Scientist: The target is putative carbohydrate esterase 4 from unclassified Caudoviricetes, possibly just one domain of it: MKDGAFNNSVQAEIEAAKLRELYDRLDDEVTPYEMEVKRVAKCIRLVTISCDESNKDYFSTLLYGYKS

The starting nanobody, numbered sequentially along its chain, is: DVQLVESGGGLVQPGGSLRLSCAASGRIGSSGIFGWFRQAPGKEREFVVAIIRRIRFRDAVSLEGRFTISRDNAKNTVYLQINSLRPEDTAVYYCASTSGLPVLDSVYLEGFDYWGQGTLVTVSS

This is the structural model for those sequences.
Amino acid sequence: MKDGAFNNSVQAEIEAAKLRELYDRLDDEVTPYEMEVKRVAKCIRLVTISCDESNKDYFSTLLYGYKS
Amino acid sequence: DVQLVESGGGLVQPGGSLRLSCAASGRIGSSGIFGWFRQAPGKEREFVVAIIRRIRFRDAVSLEGRFTISRDNAKNTVYLQINSLRPEDTAVYYCASTSGLPVLDSVYLEGFDYWGQGTLVTVSS
């Protein structure tokens, strides 16, 4: 797969305190993705995972488990 | 252990673009983080963006997505692409890194062990 551009994304707001767990969960993830963490408030991070359409439901379900 | 050398700063006009580079020498593990910070005269150092592997860290509002970090693993180099430059972006830009296990919550403040000397970006009107 060509680097840099995915055609879908999923987002969730996650408490800053849970970011480490999410990072550790994704550290050995073999499904291709890219991730952006935006600090939107002191304790809230907006997490965006970019991925192929076939993996959208997978990452959406994963992120839902960390939703604040 | 690690030395960071920034380059690419200079004088640019408003609305222009600039790409800063940060070459790392020494060993930075795959879990290491690179970050860009900036400090304008008379102001405190502020976070711009950071990256570890495929994870990019941004602040929400102040930068409006005009700042993009990227990493070339083969060259052990990170870049900061700055678009739509404004006079308010005038600052010394610092590259920072750590080779230890990062405390992800502190990446916005002081999670970095190594700092470059900085490169000056001046945006004239």

Colleague: Every structure and outcome here is a computed prediction, untested by experiment.

Scientist: What does V to Y at position 107 do? This valine, in the binder's CDR3 loop, has no steady contact with the target.

Colleague: Predicted binding is weaker. The variant has no reliable pose, so its contacts can't tell us why. The starting design remains the baseline.

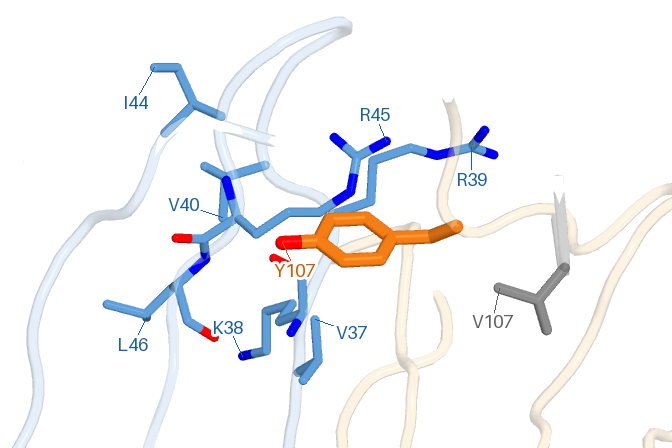
V to Y at 107, overlaid on the baseline pose near target V37, R39 and R45, with the old side chain gray, the new one orange and target residues blue. Only one of the repeated predictions is pictured each time, with dashes for its possible hydrogen bonds; the text goes by what most predictions agree on, which may be fewer bonds.

Scientist: How about R to T at position 58, in CDR2? The arginine lies against the target's E36 and K38, forms a salt bridge with E36, and makes backbone hydrogen bonds with V37 and R39.

Colleague: The modelled interaction gets much stronger, and this becomes the baseline. Threonine keeps the backbone bonds, and both touches and hydrogen-bonds to E36. The binder's Y108 gains a hydrogen bond to the target's R39 backbone, while the binder's R54 trades a bond to the Y33 backbone for one to E29's. Threonine's branched side chain favors an extended strand, which probably suits this pairing. Removing a positive charge beside K38 may also help.

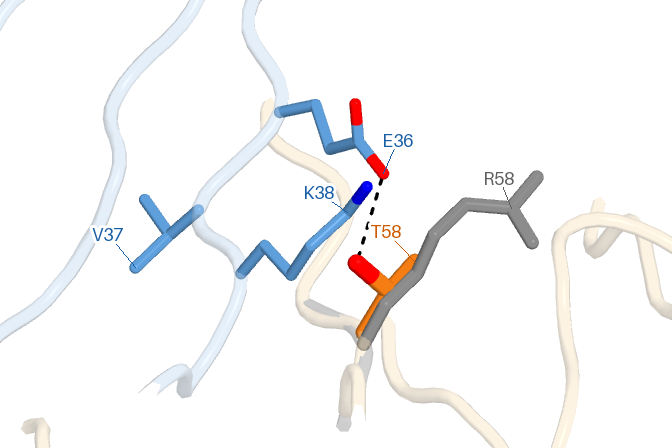
R to T at 58, beside target E36, V37 and K38.

Scientist: And R to N at position 56? In the baseline, this CDR2 arginine pairs its backbone with the target's M35 and V37.

Colleague: That variant is a far poorer predicted binder, with no dependable pose. Asparagine could make the same backbone bonds, but it is less inclined to form a strand, so it may unsettle the pairing.

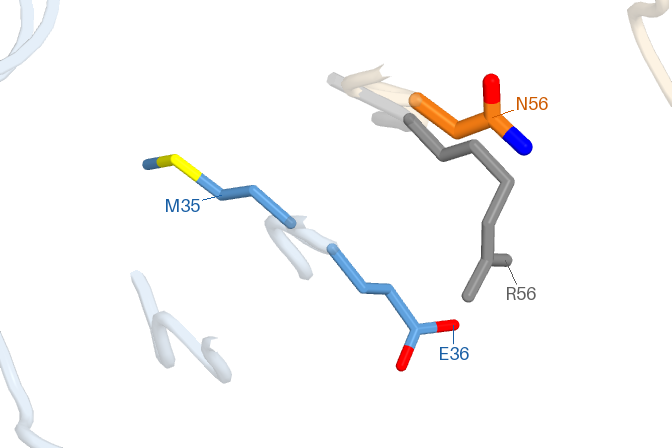
R to N at 56, near target M35 and E36.

Scientist: What about V to Y at position 107 with T58 in place? The valine still makes no lasting target contact.

Colleague: Predicted binding is much weaker, and the complex has no settled arrangement. The contacts offer no explanation, so the baseline keeps valine.

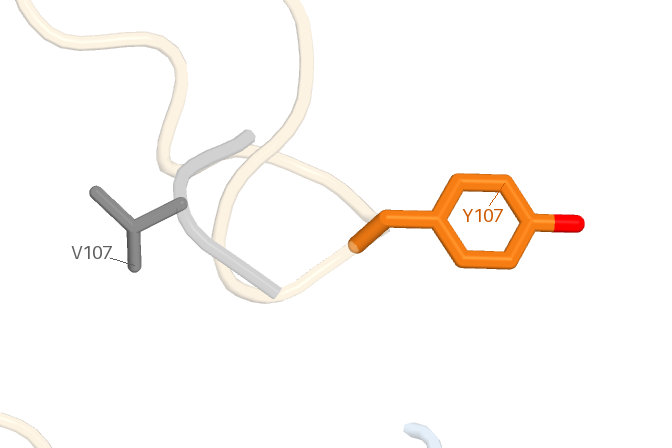
V to Y at 107, overlaid on the baseline pose, with no target residue near enough to draw.

Scientist: Take Y to R at position 108, in CDR3. The tyrosine rests on the target's R39 and R45 and hydrogen-bonds to the backbone of V37 and R39.

Colleague: The modelled interaction gets far weaker, and no trustworthy pose emerges. I infer that giving up the ring and its hydroxyl is costly, and a positive charge beside the target's arginines may add repulsion.

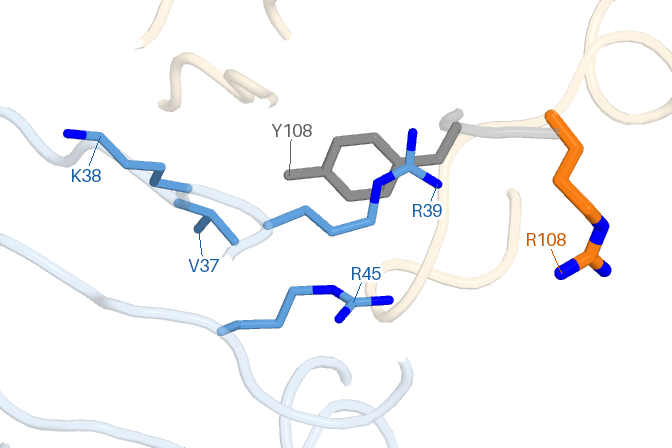
Y to R at 108, overlaid on the baseline pose near target V37, R39 and R45.

Scientist: Then what of the opposite charge, Y to D at position 108, replacing the same tyrosine against R39 and R45?

Colleague: It is also a much poorer predicted binder, without a clear pose. Aspartate complements arginine in charge, but it is probably too short to replace the ring's surface or reach the target's backbone.

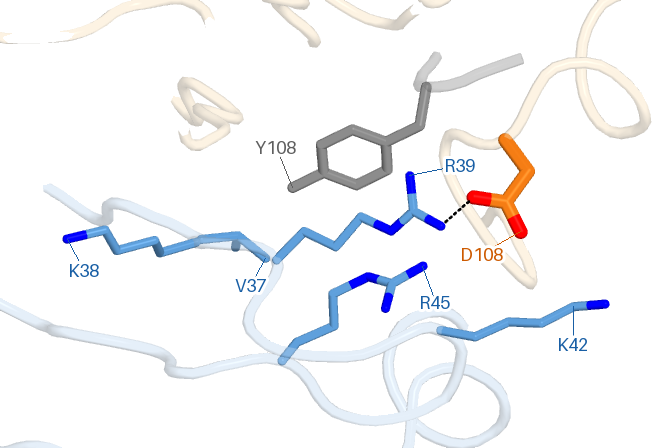
Y to D at 108, near target R39, K42 and R45.

Scientist: What happens with D to N at position 105? This CDR3 aspartate forms a salt bridge with the target's R45.

Colleague: Predicted binding is far weaker, and the variant's placement is uncertain. Asparagine is nearly the same size but neutral, which suggests that the charge pairing with R45 matters.

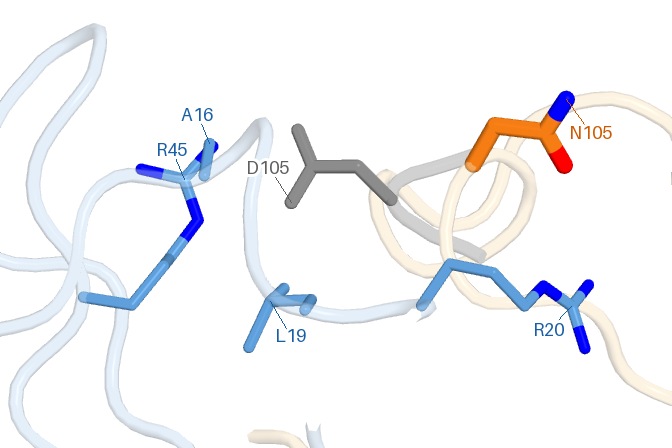
D to N at 105, overlaid on the baseline pose with target A16, L19, R20 and R45.

Scientist: How does Y to H at position 108 fare? It puts a different ring where tyrosine meets R39, R45 and the target's backbone.

Colleague: The modelled interaction gets much weaker, with no convincing pose. Being aromatic seems insufficient: histidine is smaller and lacks the hydroxyl at tyrosine's tip. The baseline keeps Y108.

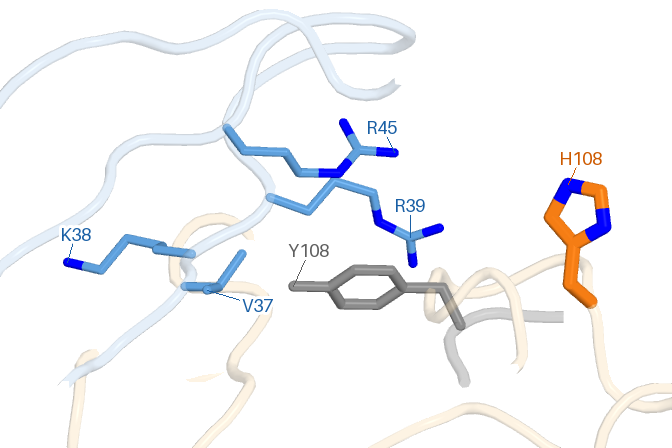
Y to H at 108, overlaid on the baseline pose near target V37, R39 and R45.

Scientist: Consider L to W at position 101, in CDR3. The leucine's backbone hydrogen-bonds to the target's R20.

Colleague: This is a far poorer predicted binder, and it has no reliable pose. Since leucine touches the target through its backbone, its side chain may serve to shape the loop, a job the bulkier tryptophan could do badly.

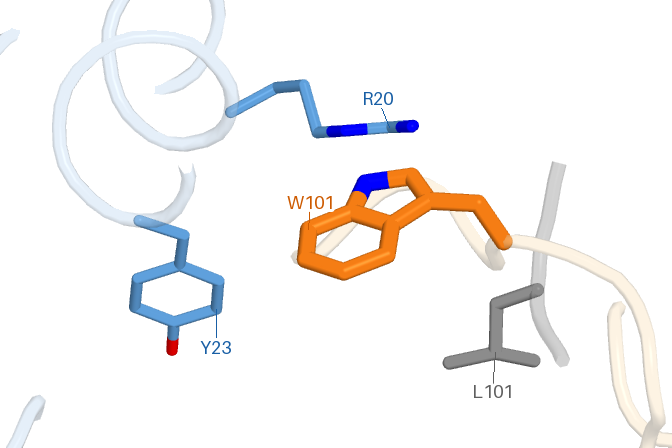
L to W at 101, near target R20 and Y23.

Scientist: And L to E at position 101, at that same backbone contact with R20?

Colleague: Predicted binding is weaker, though less drastically than with tryptophan. Glutamate forms a salt bridge with R20, but the backbone bond is gone and the binder's D59 no longer rests against the target's R39. An exposed salt bridge may not repay losing leucine's influence on the loop, so leucine stays.

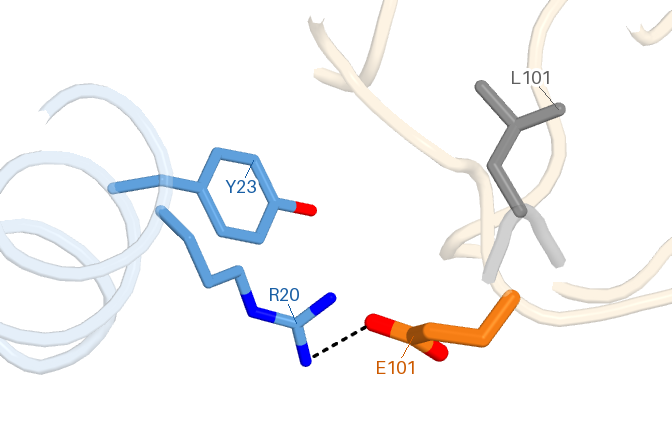
L to E at 101, near target R20 and Y23.

Scientist: What does L to F at position 104 do? This CDR3 leucine sits against L19, R20 and Y23 on the target's helix.

Colleague: The modelled interaction gets far weaker. Phenylalanine touches the same residues, and the binder's R53 even gains contact with Y23, so the contacts don't explain the drop. A rigid ring may simply fit less well than leucine.

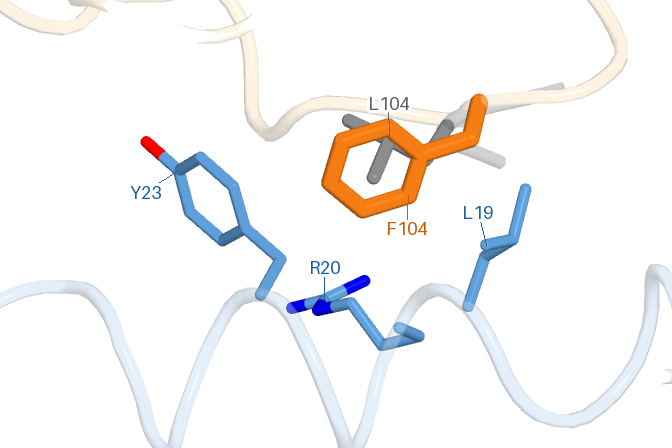
L to F at 104, against target L19, R20 and Y23.

Scientist: How about T to M at position 58? The threonine touches and hydrogen-bonds to the target's E36, while its backbone pairs with V37 and R39.

Colleague: Predicted binding is much weaker, and no definite pose appears. Methionine has no hydroxyl for E36 and, like the original arginine, is long and flexible. That fits a preference for a compact, branched residue.

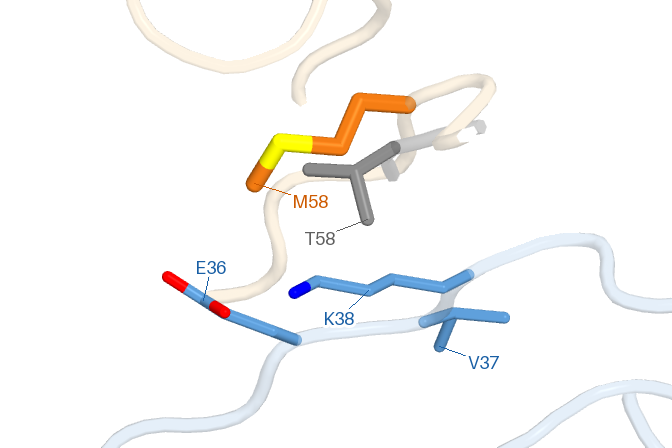
T to M at 58, beside target E36, V37 and K38.

Scientist: What about I to W at position 52, in CDR2? The isoleucine lies against the target's Y23.

Colleague: The variant is a better predicted binder and becomes the baseline. Tryptophan keeps the contact with Y23, and the binder's F57 now reaches Y23 too, although the binder's L104 loses touch with R20. The broad indole ring probably helps build a fuller aromatic cluster around the target's tyrosine.

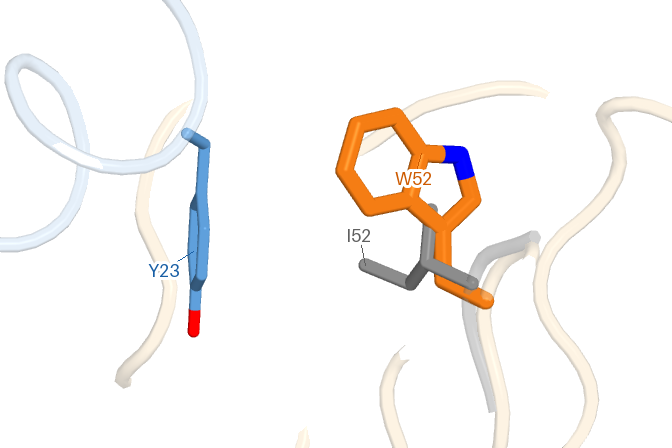
I to W at 52, against target Y23.

Scientist: With W52 present, what does V to Y at position 107 do? The valine again has no consistent contact with the target.

Colleague: Predicted binding is about unchanged, so the baseline stays. Y107 lies against the target's R39 and R45 and hydrogen-bonds to the V37 backbone. The binder's Y108 gives up its own V37 bond and its packing against R39, though it gains a hydrogen bond to R39. At the target's Y23, the binder's P102 comes into contact as L104 leaves. The new tyrosine seems mostly to take over its neighbor's job. Its effect evidently depends on the rest of the binder, since this edit weakens predicted binding on the earlier baselines.

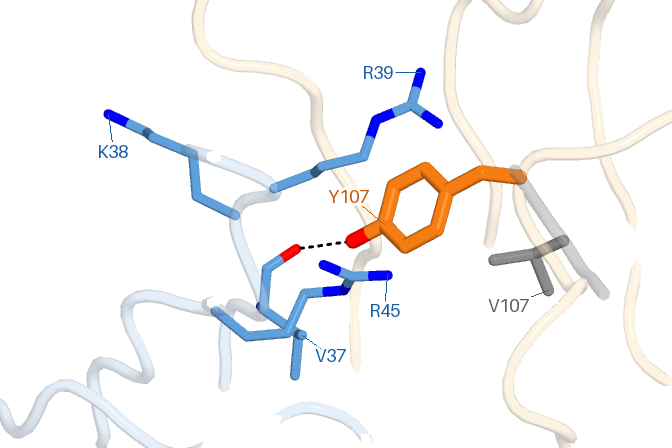
V to Y at 107, near target V37, R39 and R45.

Scientist: And T to S at position 58? Threonine has its side-chain contact and hydrogen bond with E36, plus the backbone pairing with V37 and R39.

Colleague: The modelled interaction gets much weaker. Serine retains those hydrogen bonds but no longer packs against E36. Elsewhere, the binder's R54 loses its backbone bond with M35, A60 its contact with K38, and D105 its salt bridge with R45. Threonine's extra methyl group likely supplies packing and holds the strand in shape.

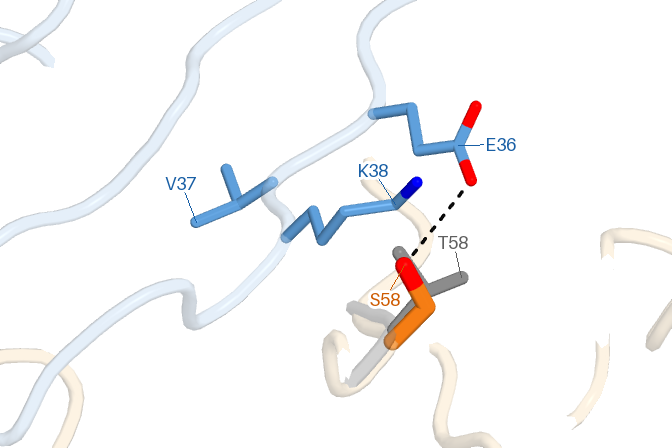
T to S at 58, beside target E36, V37 and K38.

Scientist: What comes of Y to E at position 108? The tyrosine still lies against R39 and R45 and bonds to the target's backbone at V37 and R39.

Colleague: It is a much poorer predicted binder. Glutamate only grazes R39. The binder's R54 loses its bond to the E29 backbone, and D59 and A60 stop packing against R39 and K38, respectively. As with aspartate, a complementary charge apparently can't replace tyrosine's shape and hydrogen bonding.

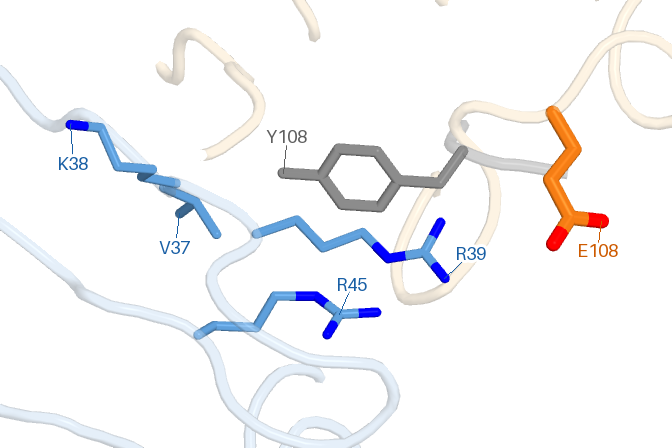
Y to E at 108, near target V37, R39 and R45.

Scientist: What about Y to R at position 108 on the W52 baseline, where tyrosine has those same contacts?

Colleague: Predicted binding is far weaker here too. The new arginine sits close to the target's R39, positive against positive, and the binder's D59 loses both its packing and its salt bridge with R39. Repulsion probably compounds the loss of the tyrosine.

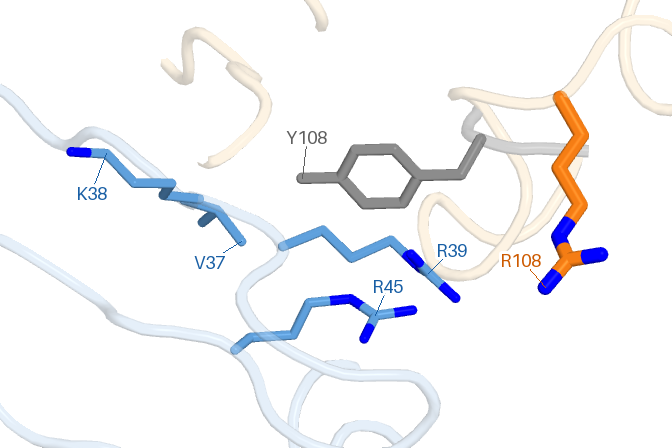
Y to R at 108, near target V37, R39 and R45.

Scientist: Which design is best overall?

Colleague: The one carrying R to T at position 58 and I to W at position 52. Its predicted binding is much stronger than the starting design's, with moderate confidence in the interface. Its sequence is: DVQLVESGGGLVQPGGSLRLSCAASGRIGSSGIFGWFRQAPGKEREFVVAIWRRIRFTDAVSLEGRFTISRDNAKNTVYLQINSLRPEDTAVYYCASTSGLPVLDSVYLEGFDYWGQGTLVTVSS

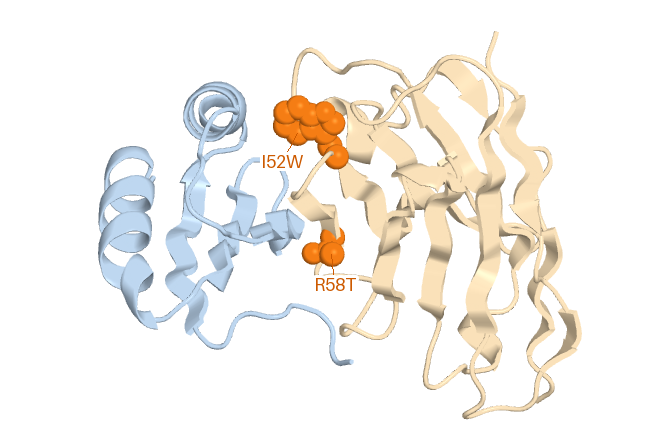
The whole final complex, with the target pale blue, the binder pale orange and the changed side chains, W52 and T58, as orange spheres.

Scientist: So what does this target want from a binder?

Colleague: The predictions favor a strand, binder residues 54 to 60, that pairs with the target's backbone at M35, V37 and R39. Within it, they favor arginine over asparagine at 56, and threonine at 58, which offers E36 both a hydroxyl and a branched surface.

Around the target's Y23 they favor hydrophobic side chains: the binder's W52, I55, F57 and L104. The target's R39 and R45 are best met by tyrosine at 108, with salt bridges from the binder's D59 and D105. The binder's R53 also pairs with the target's D27.

The predictions argue against charged residues or histidine at 108, asparagine at 105, methionine or serine at 58, phenylalanine at 104, and tryptophan or glutamate in place of L101. Tyrosine at 107 is neutral at best.